# Point mutations in a minibinder against a Nocardiaceae OB domain-containing protein

The starting design was a 71-residue minibinder in which two helices, joined by a long loop, lay against an OB domain-containing protein from Nocardiaceae. All structures and binding outcomes described here were computed, and none was measured.

Target sequence, possibly one domain of the protein: MADDSAPLPLRTQVRDVLDGQVDNGTHAVVIGAFVEVITAGHEQSGLWARGLFVDDTGAVKFWLFPRAFMRTDRKYLDGATQVVVNARVSVSESPALLVNHVSRSGLRDFLTESAP

Starting binder sequence: MLTRERAEQIFADRMEEGRRIGRERRAANGGRDIYPEDPQYDLGLPWEEISAFVARITRVFDELDRQQRAQ

Predicted complex (target, then binder):
């Protein structure tokens, strides 16, 4: 967790994934928004989601498997919320983000707005 | 032609099978994941097989979405 030798957090842009600059299986941190989200399944058998993840550089497919979906606040999936995503990158004929964790972006901005 | 419901069922069946494998392996491993670096994807499979499955289901759902949009 605390690595004093690490100079910067590893942040990946969607373009990097689309251009093949990220190796298959890499854990990446990406900042952007979920769009065109399609959910499926049932609460008893597990809900999951798929769609597009976008940032200023492009759009890439994502998958949110049921365990990760269950732990994700649904408001983060509405396309209006900028989020930080920890995902494992699947690179094949069709690249995709396999999302592990979603948190809101701009926590500093949120704290600033809530402290007037 | 493969229906959306059938494609979703195939996906769900794969995920449930992976969860069963993962539970068995965790139980046999003192309650700990064999692949601790990616516990959300505890499918009991190496990454290459997970990645290949995801590539295939992405292609299937893209085609189904394209067909539905053309109607």
């Amino acid at each position: 967790m605390a690595d004093d030798s690490a100079p910067l957090p590893l942040r990946t842009q969607v373009r990097d994934v689309l251009d093949g600059q990220v190796d298959n299986g890499t854990h990446a941190v990406v900042i952007g928004a979920f769009v065109e989200v399609i959910t499926a399944g049932h609460e008893q058998s597990g809900l999951w989601a798929r769609g597009l993840f976008v940032d200023d550089t492009g759009a890439v497919k994502f998958w949110l498997f049921p365990r990760a979906f269950m732990r994700t606040d649904r408001k983060y999936l509405d396309g209006a919320t900028q989020v930080v995503v920890n995902a494992r990158v699947s690179v094949s004929e069709s690249p995709a983000l396999l999302v592990n964790h979603v948190s809101r972006s701009g926590l500093r901005d949120f704290l600033t707005e809530s402290a007037p | 032609m493969l229906t959306r419901e059938r494609a979703e069922q195939i996906f769900a069946d794969r995920m449930e099978e992976g969860r069963r494998i993962g539970r068995e392996r965790r139980a046999a491993n003192g309650g700990r994941d064999i692949y601790p670096e990616d516990p959300q994807y505890d499918l009991g499979l190496p990454w290459e097989e997970i990645s290949a499955f995801v590539a295939r289901i992405t292609r299937v759902f893209d085609e189904l979405d394209r067909q539905q949009r053309a109607q």

The binder's Phe11 and Met15 in helix 1, with Ile57 and Phe61 in helix 2, covered an aromatic patch formed by the target's Trp48, Trp63 and Phe65. Binder Trp47 and Val54 lay against a neighbouring surface around target Leu98. Binder Ser51 hydrogen-bonded to target Asn24 and Ser90, and binder Thr58 to target Trp63. Salt bridges joined the binder's Asp38, Arg59, Asp62 and Asp65 to the target's Arg88, Glu93, Lys61 and Arg50, respectively, while binder Arg4 and Arg26 sat near the like charges of target Arg50 and Arg67.

Each candidate carried one new mutation and was compared with the reference, the best design up to that point.

## 1. Phe61Tyr

The first mutation modelled was Phe61Tyr, and it appeared to leave binding unaffected. In helix 2, either ring rested against target Trp48, Arg50 and Trp63, and the added hydroxyl found no new partner. The starting design remained the reference.

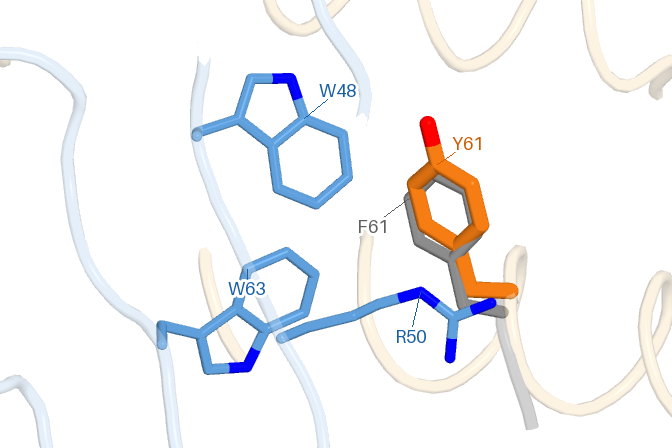
Phe61Tyr, with the old side chain in gray, the new one in orange, and target Trp48, Arg50 and Trp63 in blue. Only one of the repeated predictions is pictured each time, with dashes for its possible hydrogen bonds; the text goes by what most predictions agree on, which may be fewer bonds.

## 2. Arg26Tyr

The Arg26Tyr candidate was predicted to be about as able to bind as the reference. Tyrosine removed a helix 1 charge from the vicinity of target Arg67 but made no lasting contact itself. Any repulsion there had probably cost little, and Arg26 was kept.

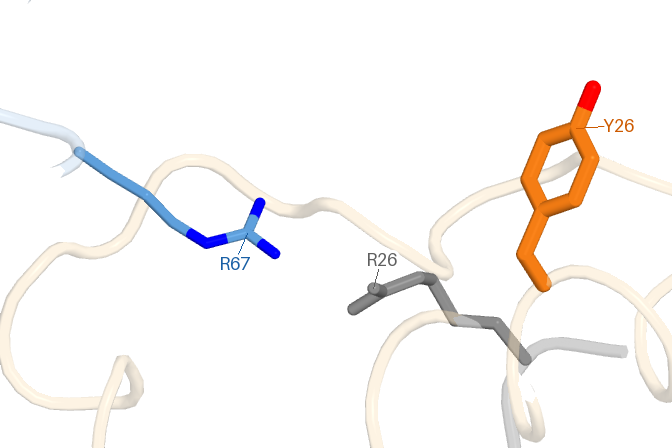
Arg26Tyr, shown with target Arg67.

## 3. Gln40Glu

The binder was changed by Gln40Glu, with no net effect on computed binding. This loop glutamine had no stable partner, whereas glutamate formed a salt bridge with target Arg88. Such pairs often barely repay the cost of taking charges from water, which may explain the result. The mutation was not adopted.

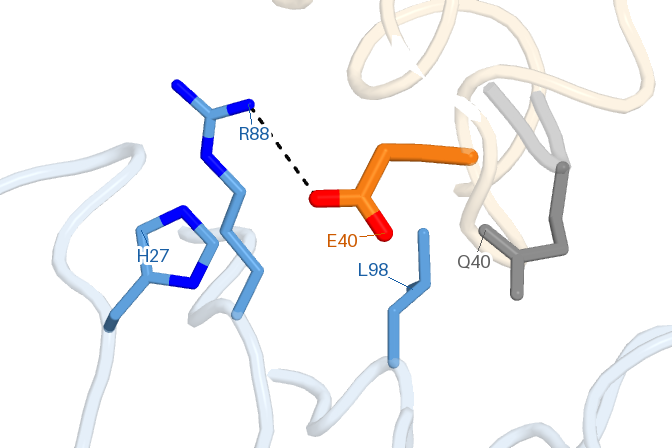
Gln40Glu with target His27, Arg88 and Leu98, the old binder superimposed on the new pose.

## 4. Asp65Trp

According to the model, Asp65Trp weakened the interface. The helix 2 aspartate had formed a salt bridge with target Arg50, which tryptophan only grazed. Binder Arg4 was no longer close to that arginine, but this relief apparently did not make up for the lost pairing. Asp65 was retained.

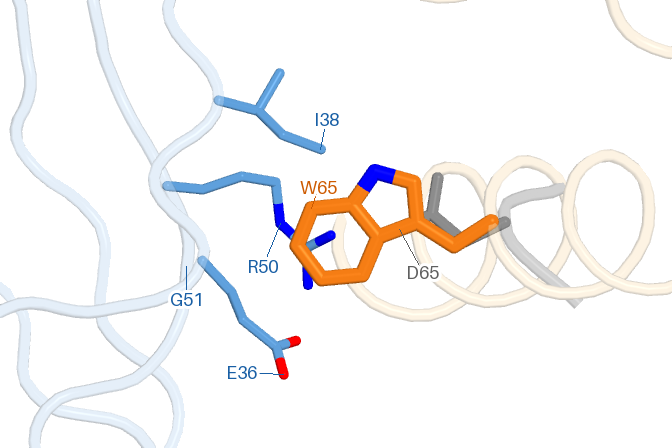
Asp65Trp beside target Glu36, Ile38, Arg50 and Gly51.

## 5. Arg14Gln

The binding prediction for Arg14Gln was a large gain. Neither residue at this helix 1 position held a contact with the target, but binder Gln40 gained a hydrogen bond to target Asn100, and binder Val54 settled against target Ser90. Removing a positive charge may have suited the arginine-rich site, although the effect seemed indirect. This candidate became the reference.

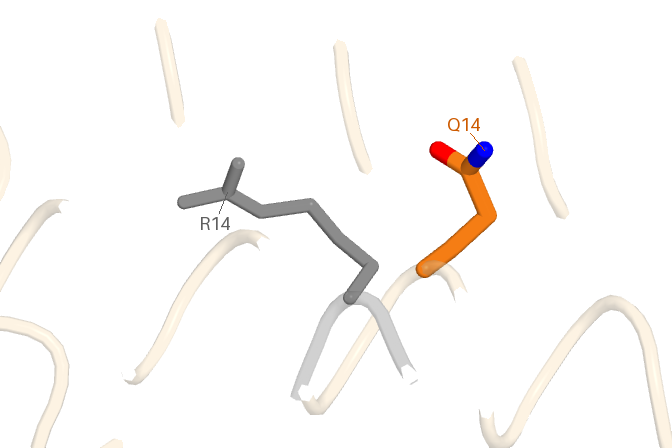
Arg14Gln, with no target residue near enough to be drawn.

## 6. Asp62Ser

Assessed against the target, Asp62Ser gave essentially no change in predicted affinity. The salt bridge from helix 2 to target Lys61 became a hydrogen bond, suggesting that a neutral polar partner could suffice. Elsewhere, binder Tyr41 met target Asn100, and binder Trp47 lost its hydrogen bond to target Asn24. The reference stood.

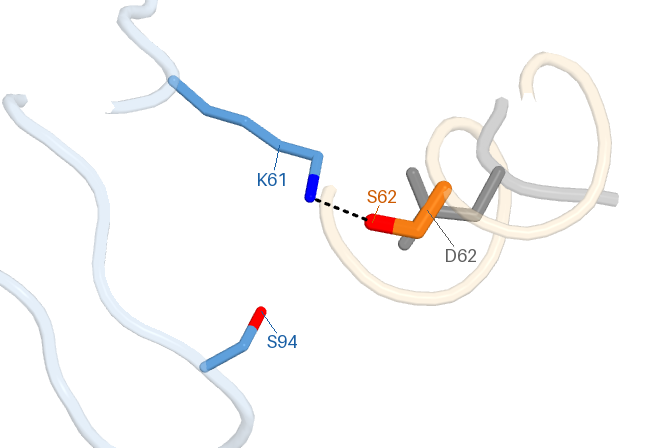
Asp62Ser, shown with target Lys61 and Ser94.

## 7. Met15Glu

Modelled next was Met15Glu, which appeared to impair binding. Methionine had reached from helix 1 to the ring of target Phe65, whereas glutamate only brushed target Ser45 and Pro66. The bond from binder Gln40 to target Asn100 also disappeared. A carboxylate was presumably a poor cover for an aromatic surface, and Met15 stayed.

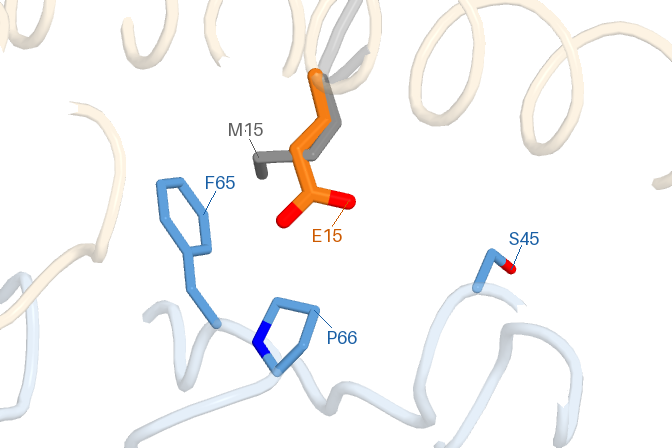
Met15Glu near target Ser45, Phe65 and Pro66.

## 8. Gly18Ala

Gly18Ala was predicted to leave the binder better able to bind. The contacts did not explain this: neither residue engaged the target, and binder Gln40 lost its hydrogen bond to target Asn100. Alanine favours helices more than glycine does and may have steadied helix 1. The mutation joined Arg14Gln in the reference.

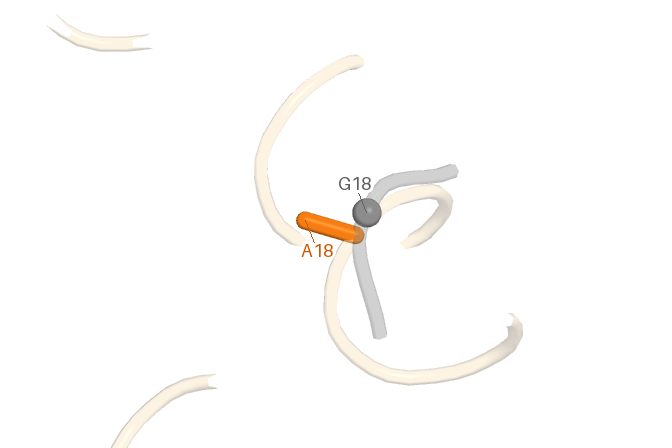
Gly18Ala, with no target residue within drawing distance.

## 9. Phe11Val

The binder received Phe11Val, and computed binding suffered. Phenylalanine in helix 1 had spanned target Trp48, Trp63 and Phe65, but valine reached only the tryptophans. Among several nearby shifts, binder Phe61 left target Trp48, and binder Glu8 replaced Asp65 as the partner of target Arg50. Valine seemed too small for the patch and was not kept.

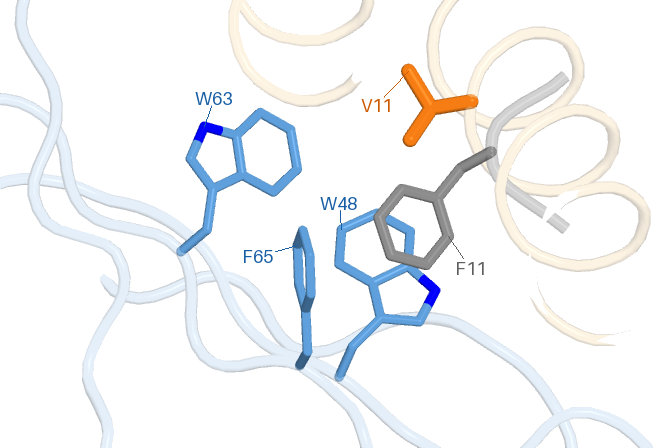
Phe11Val against target Trp48, Trp63 and Phe65.

## 10. Asp38Thr

In the model, Asp38Thr left the strength of the interface about the same. The loop aspartate had hydrogen-bonded to target Asn100 in this reference, while threonine made only glancing contact with target Arg88. The bond was perhaps dispensable, or offset by new packing between binder Glu8 and target Trp48. Asp38 remained.

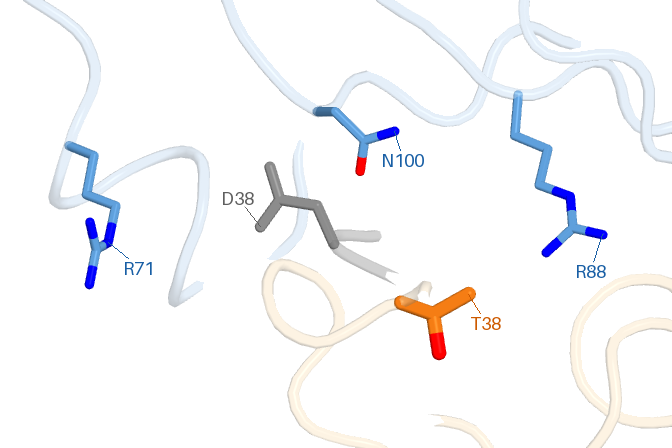
Asp38Thr, shown with target Arg71, Arg88 and Asn100.

## 11. Ile34Pro

For Ile34Pro, the predicted outcome was a gain in binding. Neither residue had a persistent target contact, but farther along the loop binder Gln40 now lay against target Arg71 and hydrogen-bonded to it, while in helix 1 Glu8 met target Trp48. Proline restricts the backbone and may have held the loop in a useful shape. This candidate became the reference.

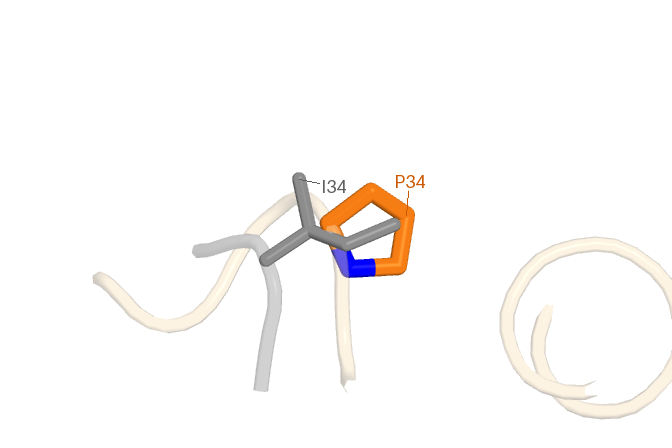
Ile34Pro, with no target residue close enough to appear.

## 12. Phe61Tyr

Phe61Tyr was modelled again, now in the updated reference, and appeared to impair binding severely. The ring still met target Trp48, Arg50 and Trp63, so its own contacts did not explain the loss. New contacts from helix 1 to target His42 and Ser45 suggested a shifted fit. A hydrogen-bonding group tolerated in the starting design may have been harder to accommodate here, and Phe61 was kept.

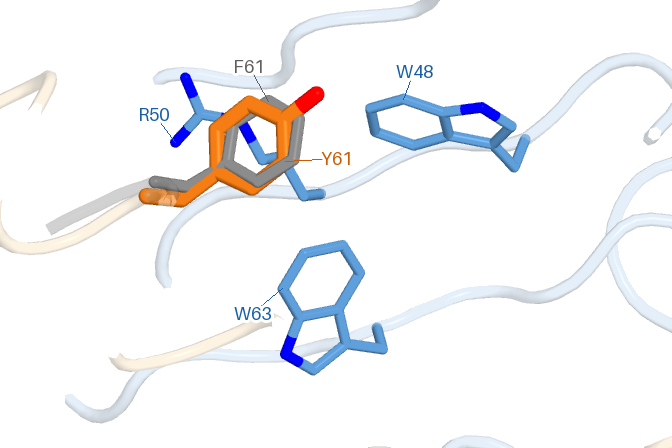
Phe61Tyr among target Trp48, Arg50 and Trp63.

## 13. Gln40Leu

The Gln40Leu candidate was computed to be less able to bind. Glutamine had contacted target Arg71 and Asn100, hydrogen-bonding to the former, whereas leucine lay against target Phe65. Binder Glu37 and Asp38 also lost interactions with target Arg88. The new hydrophobic contact apparently could not replace the loop's polar attachments, and the candidate was set aside.

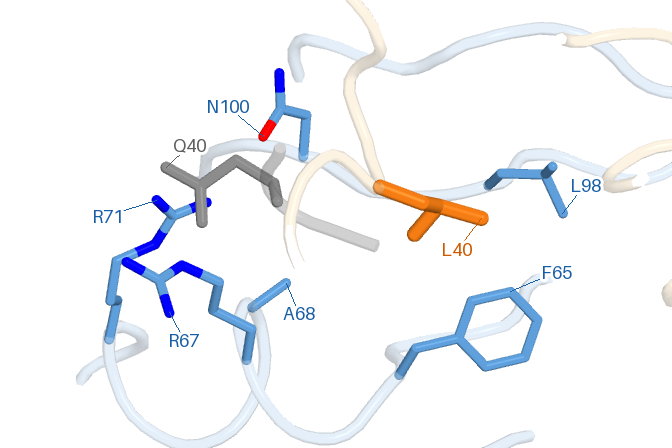
Gln40Leu with surrounding target residues, including Phe65, Arg71 and Asn100.

## 14. Val54Ile

The binder was altered by Val54Ile, and a loss in predicted binding followed. Both side chains reached from helix 2 to target Ser90 and Leu98. In the binder's loop, however, Gln40 parted from target Arg71, and Tyr41 lost its hydrogen bond to the backbone of target Arg88. The extra bulk may have displaced the loop. Val54 was retained.

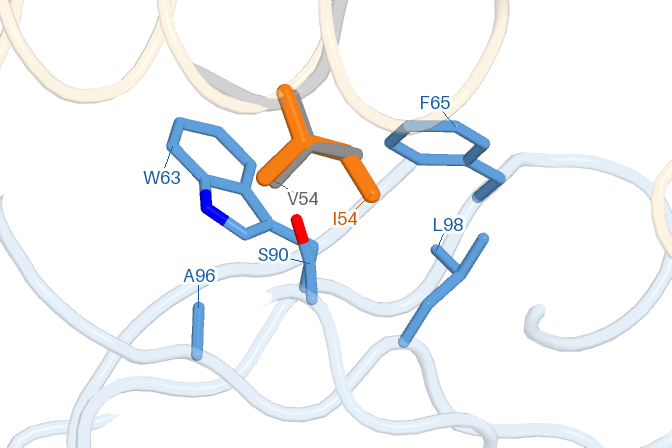
Val54Ile amid target Trp63, Phe65, Ser90, Ala96 and Leu98.

## 15. Gln40Glu

The model indicated that Gln40Glu, repeated in this reference, left the interface about as strong as before. Glutamate stayed against target Arg71 and Asn100 and turned the hydrogen bond with Arg71 into a salt bridge. Binder Glu37 meanwhile lost its bridge to target Arg88, possibly cancelling any benefit. The reference was unchanged.

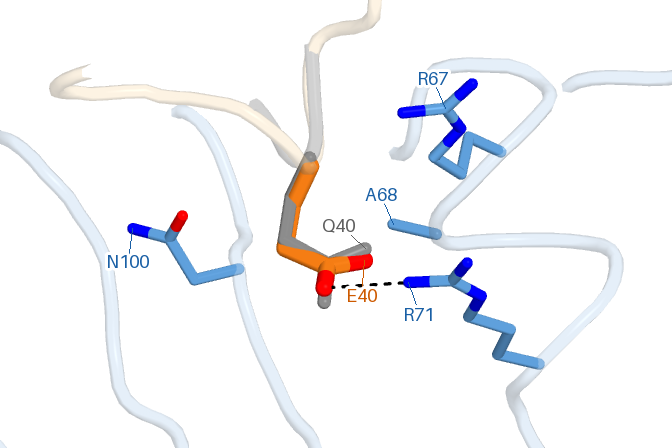
Gln40Glu beside target Arg67, Ala68, Arg71 and Asn100.

## 16. Gln40Arg

The computed verdict on Gln40Arg was a loss of binding. Arginine gave up glutamine's hold on target Arg71 and Asn100 and merely skimmed target Arg67 and Arg71, while binder Asp38 no longer rested against target Arg88. Repulsion between like charges was a plausible cause, and Gln40 stayed.

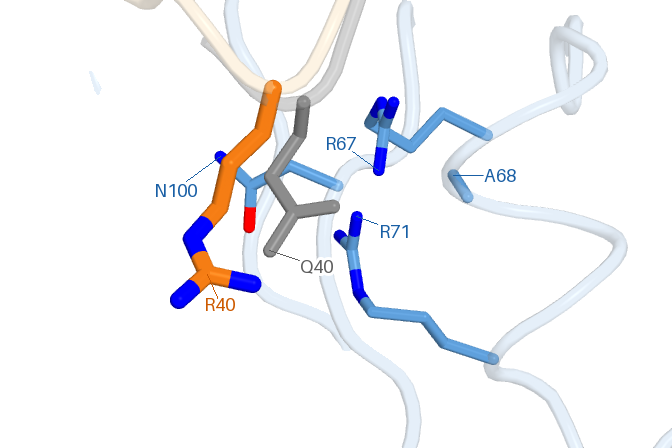
Gln40Arg beside target Arg67, Ala68, Arg71 and Asn100.

## 17. Arg19Leu

Evaluated against the target, Arg19Leu showed a loss in predicted affinity. Leucine in helix 1 sat against target Ser45 and Pro66, which arginine had scarcely reached. Yet binder Phe11 lost target Phe65, binder Glu8 lost target Ala40 and Trp48, and binder Arg26 approached target Arg67. The new contact may have drawn the helix out of position, and the mutation was dropped.

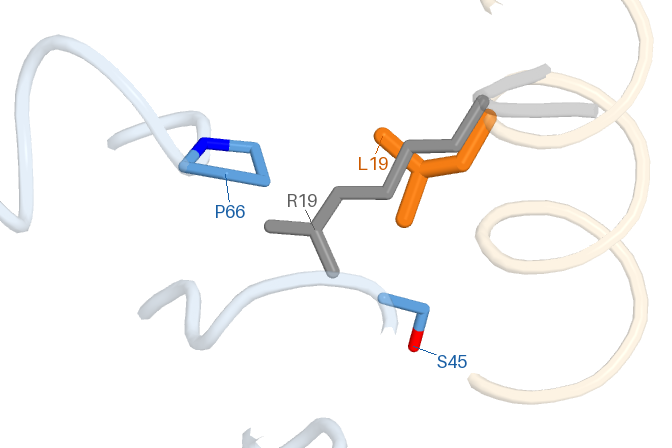
Arg19Leu with target Ser45 and Pro66, the old binder superimposed on the new pose.

## 18. Asp62Leu

When Asp62Leu was modelled, it appeared to impair binding. The salt bridge to target Lys61 gave way to marginal contact with Lys61 and Ser94, and the binder's loop lost interactions with target Arg71 and Arg88. Since serine had been tolerated earlier, the position seemed to need a polar partner for the lysine more than a charge. Asp62 was kept.

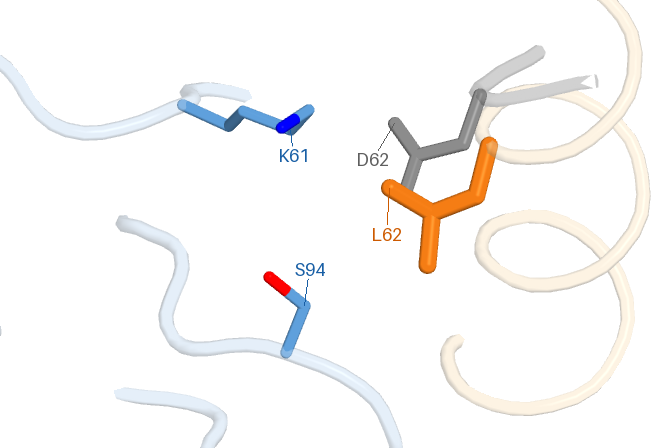
Asp62Leu, shown with target Lys61 and Ser94.

## 19. Met15Gln

Met15Gln was predicted to leave the binder less able to bind. Like glutamate, glutamine lost methionine's contact with target Phe65 and only just reached target Ser45 and Pro66. Binder Gln40 also separated from target Arg71. Because charged and neutral replacements both fared worse, lost hydrophobic contact was a likelier cause than charge alone. The mutation was not carried forward.

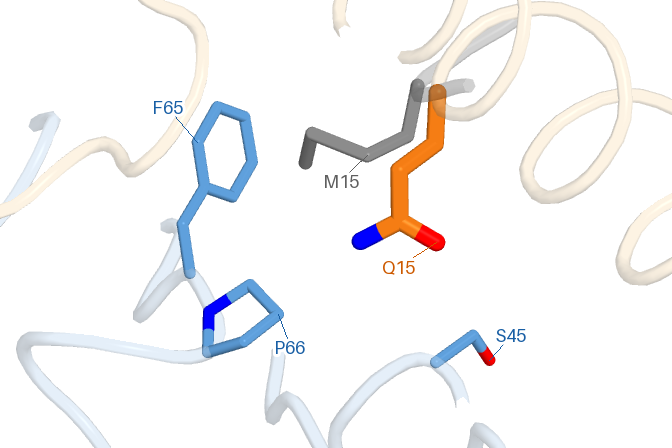
Met15Gln near target Ser45, Phe65 and Pro66.

## The best design and the preferences of the target

The best design was candidate 11, which combined Arg14Gln, Gly18Ala and Ile34Pro. It was predicted to bind far better than the starting design, and its interface was modelled with confidence.

Final binder sequence: MLTRERAEQIFADQMEEARRIGRERRAANGGRDPYPEDPQYDLGLPWEEISAFVARITRVFDELDRQQRAQ

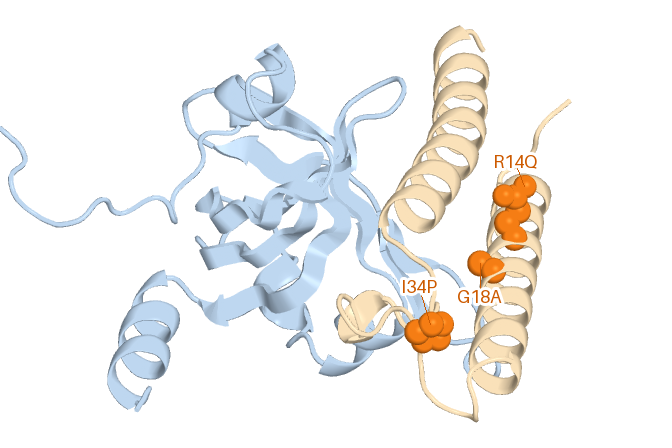
The whole final complex, with the target in pale blue, the binder in pale orange and the side chains that differ from the start as orange spheres.

None of the retained mutations made a sustained contact with the target. Their predicted benefits may have come from reduced positive charge, a steadier helix and a stiffer loop. In the final model, that loop placed Glu37 and Asp38 against target Arg88, Asp42 against target Arg67 and Gln40 against target Arg71, while its Tyr41 hydrogen-bonded to the target backbone. Binder Trp47, Ser51, Phe53, Ile57, Thr58 and Arg59 also formed part of the interface, but were never varied.

Over the target's aromatic patch, the predictions favoured large hydrophobic binder residues: phenylalanine at 11 and 61 and methionine at 15. Beside target Leu98, they preferred valine at 54 to the bulkier isoleucine. Opposite the target's basic residues, they favoured acidic or polar partners: aspartate at 65 for Arg50, aspartate or serine at 62 for Lys61, and glutamine or glutamate at 40 for Arg71.

The predictions argued against hydrophobic replacements at those polar positions, arginine at 40, a small side chain at 11, polar residues at 15 and leucine at 19. They also disfavoured tyrosine at 61, which was neutral at the start but very costly in the improved binder, so tolerance of a mutation in one design did not guarantee it in another.